# Mutating a nanobody against a Bacillaceae DUF3139 protein

The target is a DUF3139 domain-containing protein from Bacillaceae.

Target sequence: MKKKVVKILLVMSVGMNAYWLVKHYAFDRMYDPDEKEQIILNEMIQRTIESKDYQEIAKTKDIKAIESSMDKNKGGRYPYYFNVSVRTTEGTYLFGCSDEQCTDIEKYGETYSIYQDEKPRLPLE

Starting nanobody, numbered sequentially along the chain: QVQLQESGGGLVQAGSSLRLACAATGSNFIFNLMGWYRQAPGKQRGMVAIISITGRTTYADSVKGRFTISRDNAKNTVYLQMNSLKPEDTATYYCHALVSNPGSSSVSAYLYWGQGTQVTVSS

In silico complex, binder last:
Amino acid sequence: MKKKVVKILLVMSVGMNAYWLVKHYAFDRMYDPDEKEQIILNEMIQRTIESKDYQEIAKTKDIKAIESSMDKNKGGRYPYYFNVSVRTTEGTYLFGCSDEQCTDIEKYGETYSIYQDEKPRLPLE
Amino acid sequence: QVQLQESGGGLVQAGSSLRLACAATGSNFIFNLMGWYRQAPGKQRGMVAIISITGRTTYADSVKGRFTISRDNAKNTVYLQMNSLKPEDTATYYCHALVSNPGSSSVSAYLYWGQGTQVTVSS
Repeated sequence: MKKKVVKILLVMSVGMNAYWLVKHYAFDRMYDPDEKEQIILNEMIQRTIESKDYQEIAKTKDIKAIESSMDKNKGGRYPYYFNVSVRTTEGTYLFGCSDEQCTDIEKYGETYSIYQDEKPRLPLE
Repeated sequence: QVQLQESGGGLVQAGSSLRLACAATGSNFIFNLMGWYRQAPGKQRGMVAIISITGRTTYADSVKGRFTISRDNAKNTVYLQMNSLKPEDTATYYCHALVSNPGSSSVSAYLYWGQGTQVTVSS
């Protein structure tokens, strides 16, 4: 009886450790940027602001927010899985690397925003 | 609530210097990027200088070598040292900040603007 309980506890412990390992390496690494990736995400915002496409948008549009993000699952290969969105009152513009060396950041798409007047939802207030 | 307060503008003669300051207030925020834009009458607002939290700087071509941007991360304050001022530098100067919440799995940042401070450079 005591030996069966010890075996059950060992199996549960191994299972919990395996779950956390899979979660860490399969899911968290796909979406949670490491230290170097966080530096890249911040640099991409600055490079977007410097880009020709952004400067043309900023001449006539009211910029509300800029977000950089990483999605290794659906965003393609390095460096294309890094993206910047620029939200304006008239829509959202999508920016990314122009090539594998990320020589330039360029606009590659746009969407219309139904939340153009929406205030920030979290503790920026 | 994030608020930006500019100071240091004024009227000066060409060749003079001015130092602008912009203090940002708000608890539990990250000021990813701070900087200065300017707008002269009849012109579009344009970037003057920006500086990231890691100290990376970018300047407009028209001010390189004359203007220096710096920041004090402990005070969340950005400075613009403007040397060798020209009449073409006459404009309203706006403090600009890109601000995010700590702990996000993405960098989601919102733009804040100050009220502007007038810089007038006479011949």

Every statement about binding here is inferred from computed structures, and nothing has been measured.

## CDR3, CDR2 and the target helix

The first candidate carries S100N in CDR3 and is expected to be a stronger binder than the starting nanobody. The start cannot be placed reliably on the target, whereas the mutant settles into a pose with its Asn100 hydrogen-bonded to Asn42 on a target helix. An amide can both donate and accept hydrogen bonds, making these residues natural partners. This candidate becomes the incumbent, the design on which new mutations are made and judged.

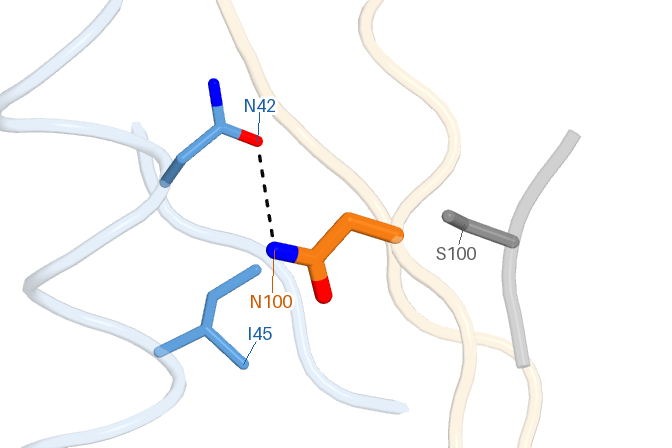
S100N near target Asn42 and Ile45, with the old binder laid onto the new pose, the old side chain in gray, the new one in orange and target residues in blue. Throughout, dashed lines are the polar contacts of just the one model drawn; some don't hold up in repeat predictions, and the text doesn't count them.

S52A and R56K, both in CDR2, give what is expected to be a much weaker binder. In the incumbent, Ser52 grazes target Gln46 and Arg56 forms a salt bridge with target Glu50, but the candidate has no dependable pose. Lysine keeps the charge, so arginine's reach and broad guanidinium group may matter, though the missing serine hydroxyl could also be responsible.

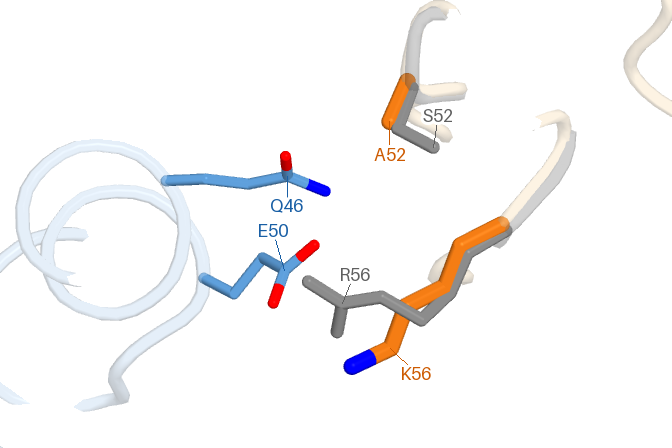
S52A and R56K near target Gln46 and Glu50, with the variant laid onto the earlier design's pose.

## CDR3 along the target strand

With S104W and S108T in CDR3, the nanobody is expected to be a stronger binder. Its Ser104 only brushes target Pro33, while the large ring of Trp104 rests against target Tyr31. Its Thr108 hydrogen-bonds to target Glu67, where serine makes just glancing contact with target Ile45, Ile66 and Glu67. Binder Leu33 loses its packing against target Gln46. Either mutation could supply the gain, and both carry forward.

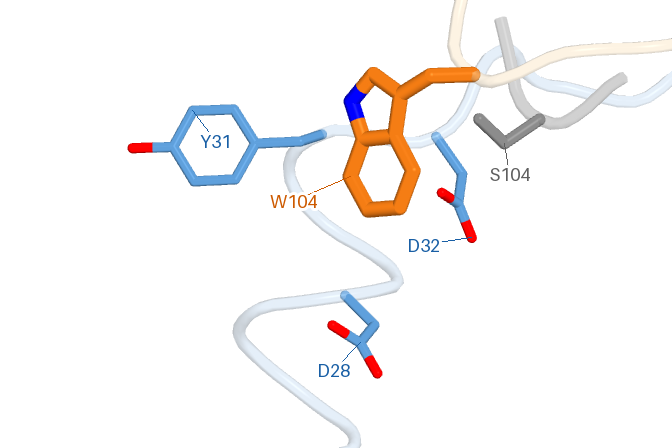
S104W with target Asp28, Tyr31 and Asp32.

Next come N100L and V107I, and a much weaker binder is expected. The binder's Ile107 keeps valine's backbone pairing with target Ser68 and its packing against target Leu41 and Ile45, and also reaches Asn42. Its Leu100, however, has no polar side chain to bond with that asparagine. New contacts elsewhere, including a hydrogen bond from binder Asn32 to target Asn42, do not rescue the pair. Lost polarity at position 100 is a plausible cause, as is extra bulk at 107.

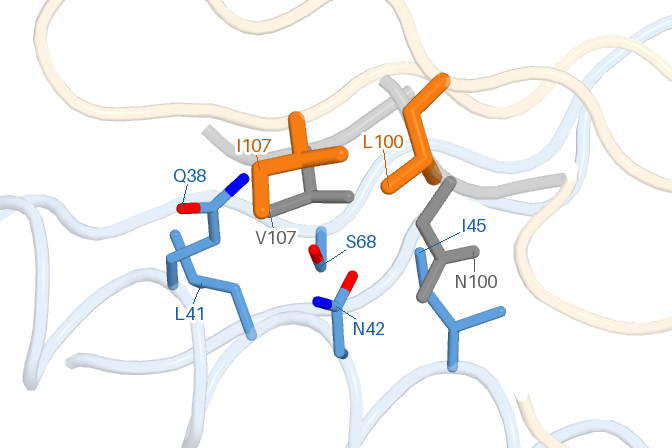
N100L and V107I among target Gln38, Leu41, Asn42, Ile45 and Ser68.

The candidate combining S106N and V107N is expected to bind far more weakly. The incumbent's Ser106 hydrogen-bonds to target Glu67 and lies against Glu67 and Ser69, while its Val107 covers target Leu41 and Ile45. With asparagines in their place, no reliable pose emerges. A polar amide probably suits that hydrophobic patch poorly, although the change at 106 may contribute.

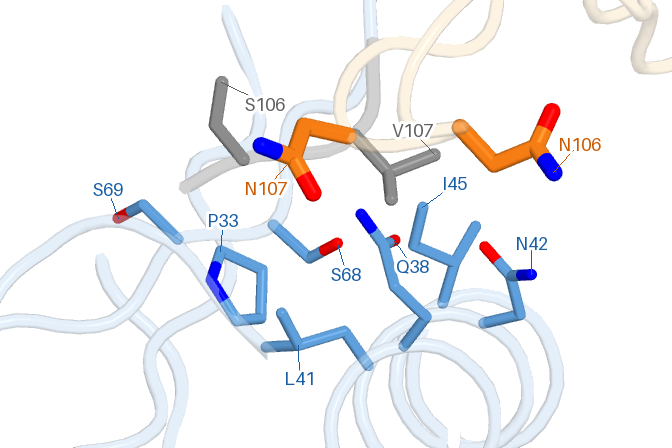
S106N and V107N with target residues including Leu41, Ile45, Ser68 and Ser69.

S105G with S106T is also expected to make a much weaker binder. Binder Gly105 preserves the backbone hydrogen bond to target Met70. Binder Thr106 still lies against target Glu67 and Ser69 but no longer hydrogen-bonds to Glu67. Threonine's branch may turn the hydroxyl away, or glycine may loosen the loop.

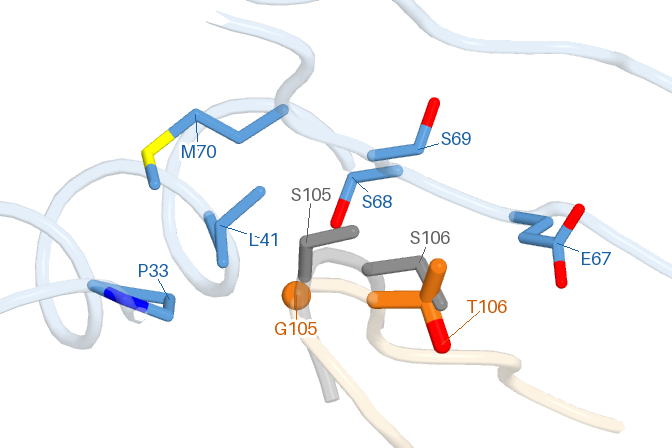
S105G and S106T beside the target strand from Glu67 to Met70.

## CDR1 and the flanks of CDR3

Pairing L33I in CDR1 with V99E in CDR3 yields a candidate expected to be a stronger binder. The nanobody's Leu33 sits against target Ile49, whereas Ile33 meets target Gln46. Neither valine nor glutamate at binder position 99 touches the target consistently.

CDR2 also engages more closely, with Ser52 packing against target Gln46 and Thr58 both touching and hydrogen-bonding to target Glu50. Meanwhile, binder Ser106 and Leu111 give up packing against target Glu67 and Ile66, respectively. A better fit along the helix may explain the gain, but neither mutation can take sole credit. Both join the incumbent.

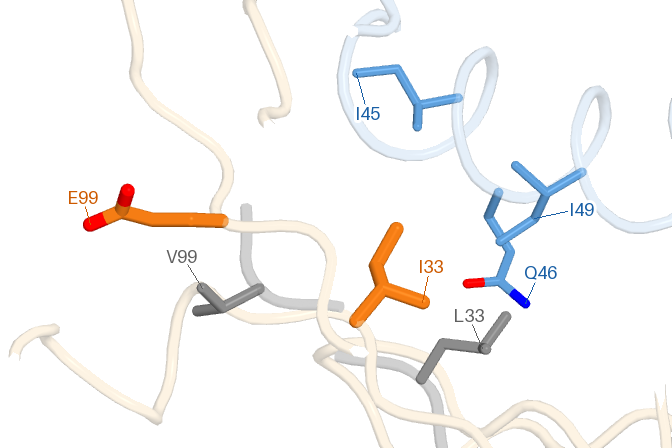
L33I and V99E with target Ile45, Gln46 and Ile49.

A weaker binder is expected from L98F plus Y110F in CDR3. The new rings keep the old partners: binder residue 98 packs against target Ile49 and Ile66, and residue 110 against target Ala65. Farther along the loop, the backbones of Gly103 and Ser106 lose their hydrogen bonds to target Gln38. The contacts at the mutated sites do not explain the decline.

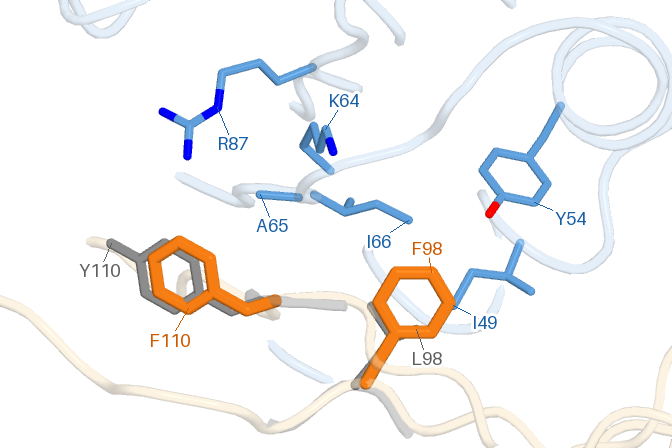
L98F and Y110F with target Ile49, Tyr54, Lys64, Ala65, Ile66 and Arg87.

P102T and Y110Q together are expected to weaken binding greatly. Binder Thr102 packs against target Gln38, which proline only skims, but Gln110 fails to hold tyrosine's contact with target Ala65. Binder Leu98 also comes off target Ile66, and the loop's backbone bonds to Gln38 disappear, although Ser106 and Leu111 regain contacts with the target strand. The likeliest reading is that a flexible, polar glutamine cannot replace a broad ring at 110.

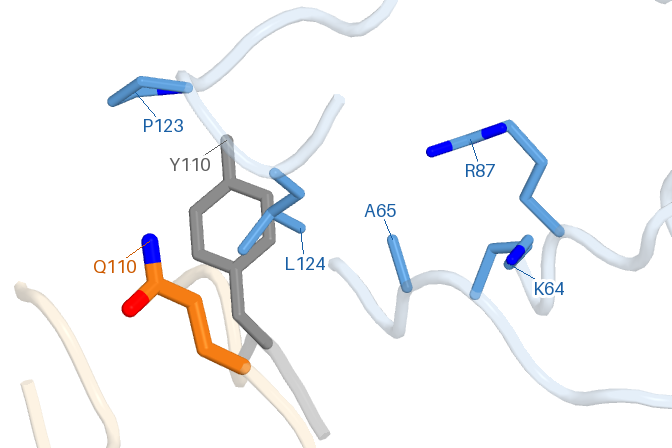
Y110Q with target Lys64, Ala65, Arg87, Pro123 and Leu124.

## CDR3 opposite target Gln38, Asn42 and Ile49

N100S restores the original serine, and expected binding stays about the same. Binder Ser100 hydrogen-bonds to target Asn42 just as asparagine does, which suggests that either small polar residue serves in this background. The loop's backbone bonds to target Gln38 and the packing of its Ala109 against target Ile45 are lost, while its Pro102 settles against Gln38. The incumbent keeps Asn100.

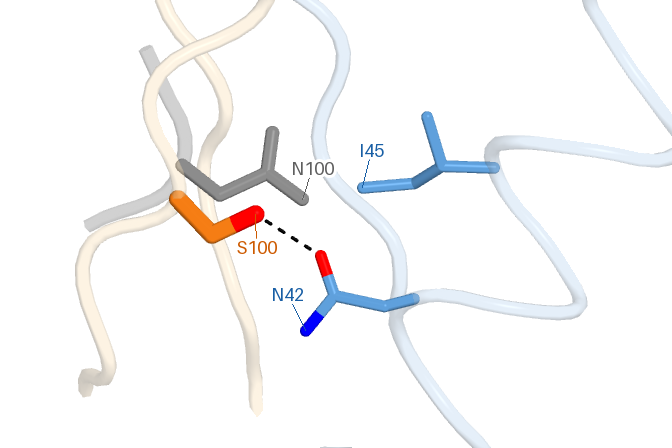
N100S beside target Asn42 and Ile45.

On its own, L98F is expected to give neither a stronger nor a weaker binder. Phenylalanine covers target Ile49 and Ile66 as leucine does, and the binder's framework Arg45 gains hydrogen bonds to the backbone of target Ala58 and Lys61. This points to Y110F, alone or in combination, as the trouble in the earlier pair, and hints that the tyrosine hydroxyl is useful. Leu98 stays.

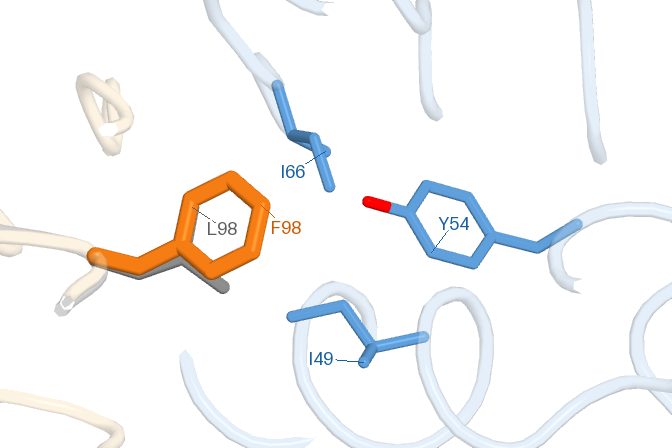
L98F with target Ile49, Tyr54 and Ile66.

The G103N candidate is expected to be a weaker binder. The backbone of binder Gly103 hydrogen-bonds to target Gln38, whereas Asn103 hardly reaches it, and the bond from binder Ser106 to Gln38 goes too. Those bonds also vanish with N100S at no evident cost, so they cannot be the whole story. Glycine may allow a loop shape that is harder to adopt with a side chain attached.

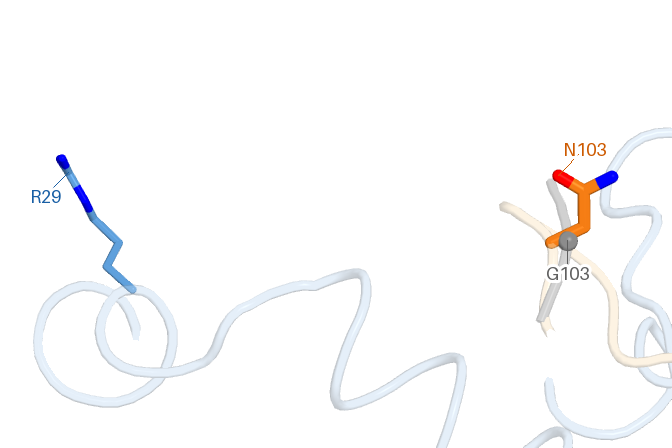
G103N with target Arg29.

Combining N100H with A109L leaves the nanobody a much weaker binder in the predictions. Its His100 only grazes target Asn42, and the hydrogen bond is gone. Its Leu109 retains alanine's packing against target Ile45 and backbone pairing with target Ile66. Elsewhere, binder Ile33 leaves target Gln46 and the bonds to target Gln38 break, though binder Arg45 and Ser106 gain other contacts. As with N100L, a larger residue at 100 fails to bond with Asn42, but crowding at 109 is also possible.

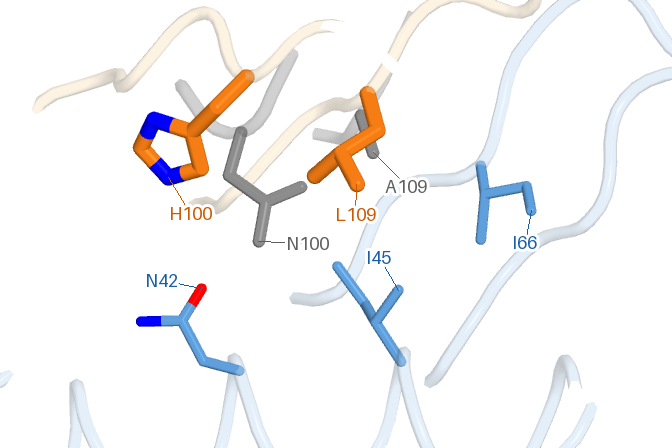
N100H and A109L with target Asn42, Ile45 and Ile66.

## The tip of CDR3

N101R and S105G leave expected binding essentially unchanged. Binder position 101 has no lasting target contact with either side chain. Binder Gly105 keeps the bond to target Met70, which needs only backbone atoms, and Trp104 regains packing against target Tyr31 that the incumbent no longer holds steadily. The pair is not adopted, but its tolerance casts suspicion on S106T in the earlier glycine candidate, allowing for the different background.

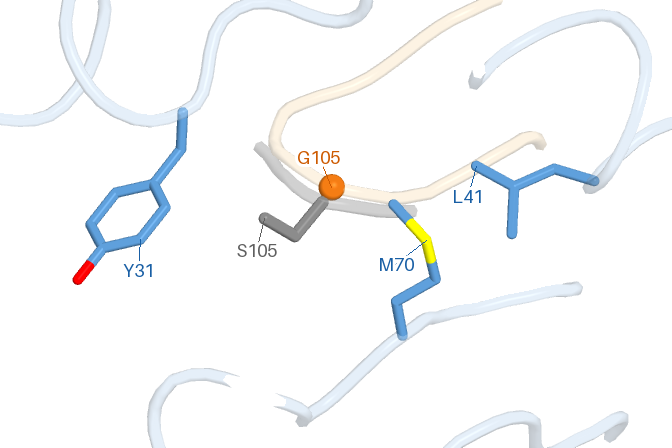
S105G with target Tyr31, Leu41 and Met70.

When N101R comes with P102Y, the candidate is expected to bind about as well as the incumbent. Binder Arg101 again finds no steady partner, and Tyr102 trades proline's light touch on target Gln38 for an equally light one on Asn42. The loop's backbone bonds to Gln38 are lost without apparent penalty, and the incumbent stands.

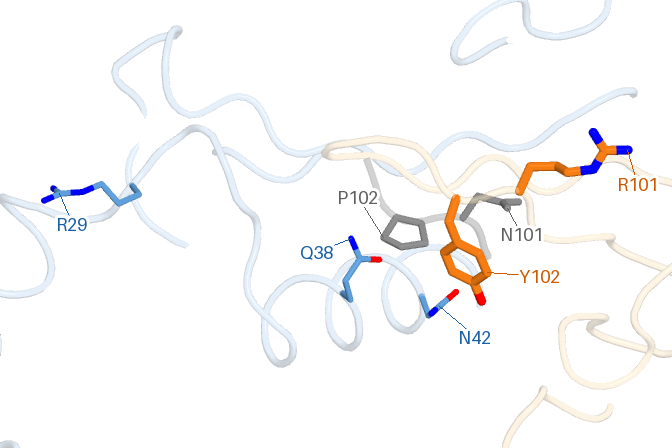
N101R and P102Y with target Arg29, Gln38 and Asn42.

P102Y alone is expected to be a comparable binder too. Here the tyrosine packs against target Asn42, and binder Arg45 bonds to the backbone of target Ala58 and Lys61, while the bonds to target Gln38 again drop out. The gains and losses may offset each other, and Pro102 remains.

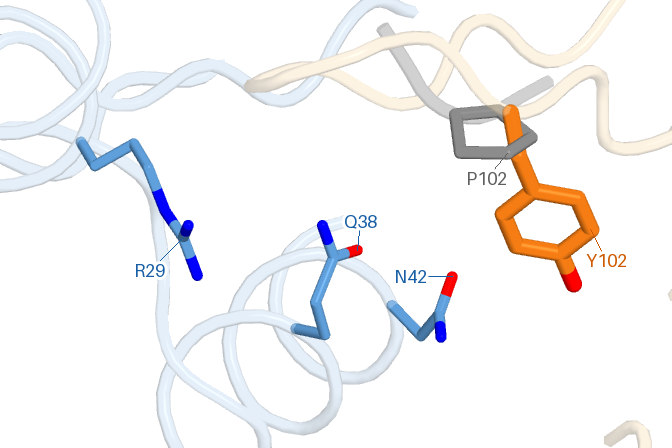
P102Y with target Arg29, Gln38 and Asn42.

## The whole interface

The best design overall carries L33I, V99E, S100N, S104W and S108T. It is expected to be a much stronger binder than the start, and its interface is predicted with moderate confidence.

Final sequence: QVQLQESGGGLVQAGSSLRLACAATGSNFIFNIMGWYRQAPGKQRGMVAIISITGRTTYADSVKGRFTISRDNAKNTVYLQMNSLKPEDTATYYCHALENNPGWSSVTAYLYWGQGTQVTVSS

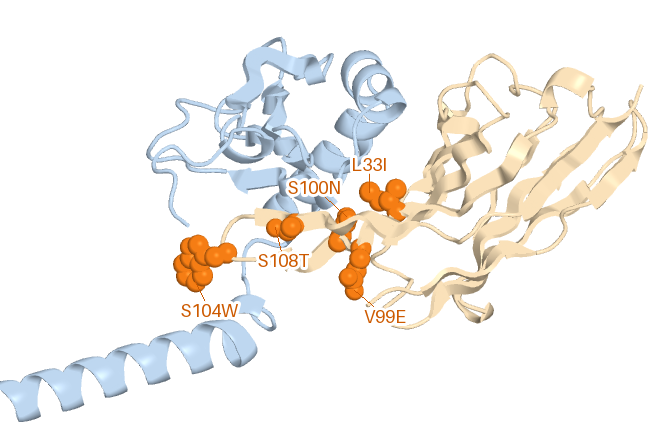
The final complex, with the target in pale blue, the binder in pale orange and the side chains that differ from the start as orange spheres.

The predictions favor a CDR3 that runs along the target's strand, with binder Ser105, Val107, Ala109 and Leu111 pairing backbone to backbone with target Met70, Ser68, Ile66 and Lys64, respectively. Hydrophobic side chains cover the adjoining surface: binder Val107 on target Leu41 and Ile45, Ala109 on target Ile45, and leucine or phenylalanine at 98 on target Ile49 and Ile66. Tyrosine is the favored residue at binder position 110, over target Ala65.

Along the target helix, they favor a small hydrogen-bonding residue at binder position 100, facing Asn42. The target's acidic residues are met by binder Arg56, which forms salt bridges with Glu43 and Glu50, and Thr58, which bonds to Glu50. Binder Ile33 and Ser52 rest against target Gln46. Ile33 with Glu99, and Trp104 with Thr108, are supported only as pairs, and of these binder residues only Ile33 holds a steady contact in the final model.

Binder positions 101, 102 and 105 appear to tolerate some change, while 103 prefers glycine to asparagine. With the caution that they were tried only in pairs, the changes that the predictions disfavor are leucine or histidine at 100, larger residues at 106 or 109, asparagine or isoleucine at 107, loss of the tyrosine at 110, and S52A with R56K.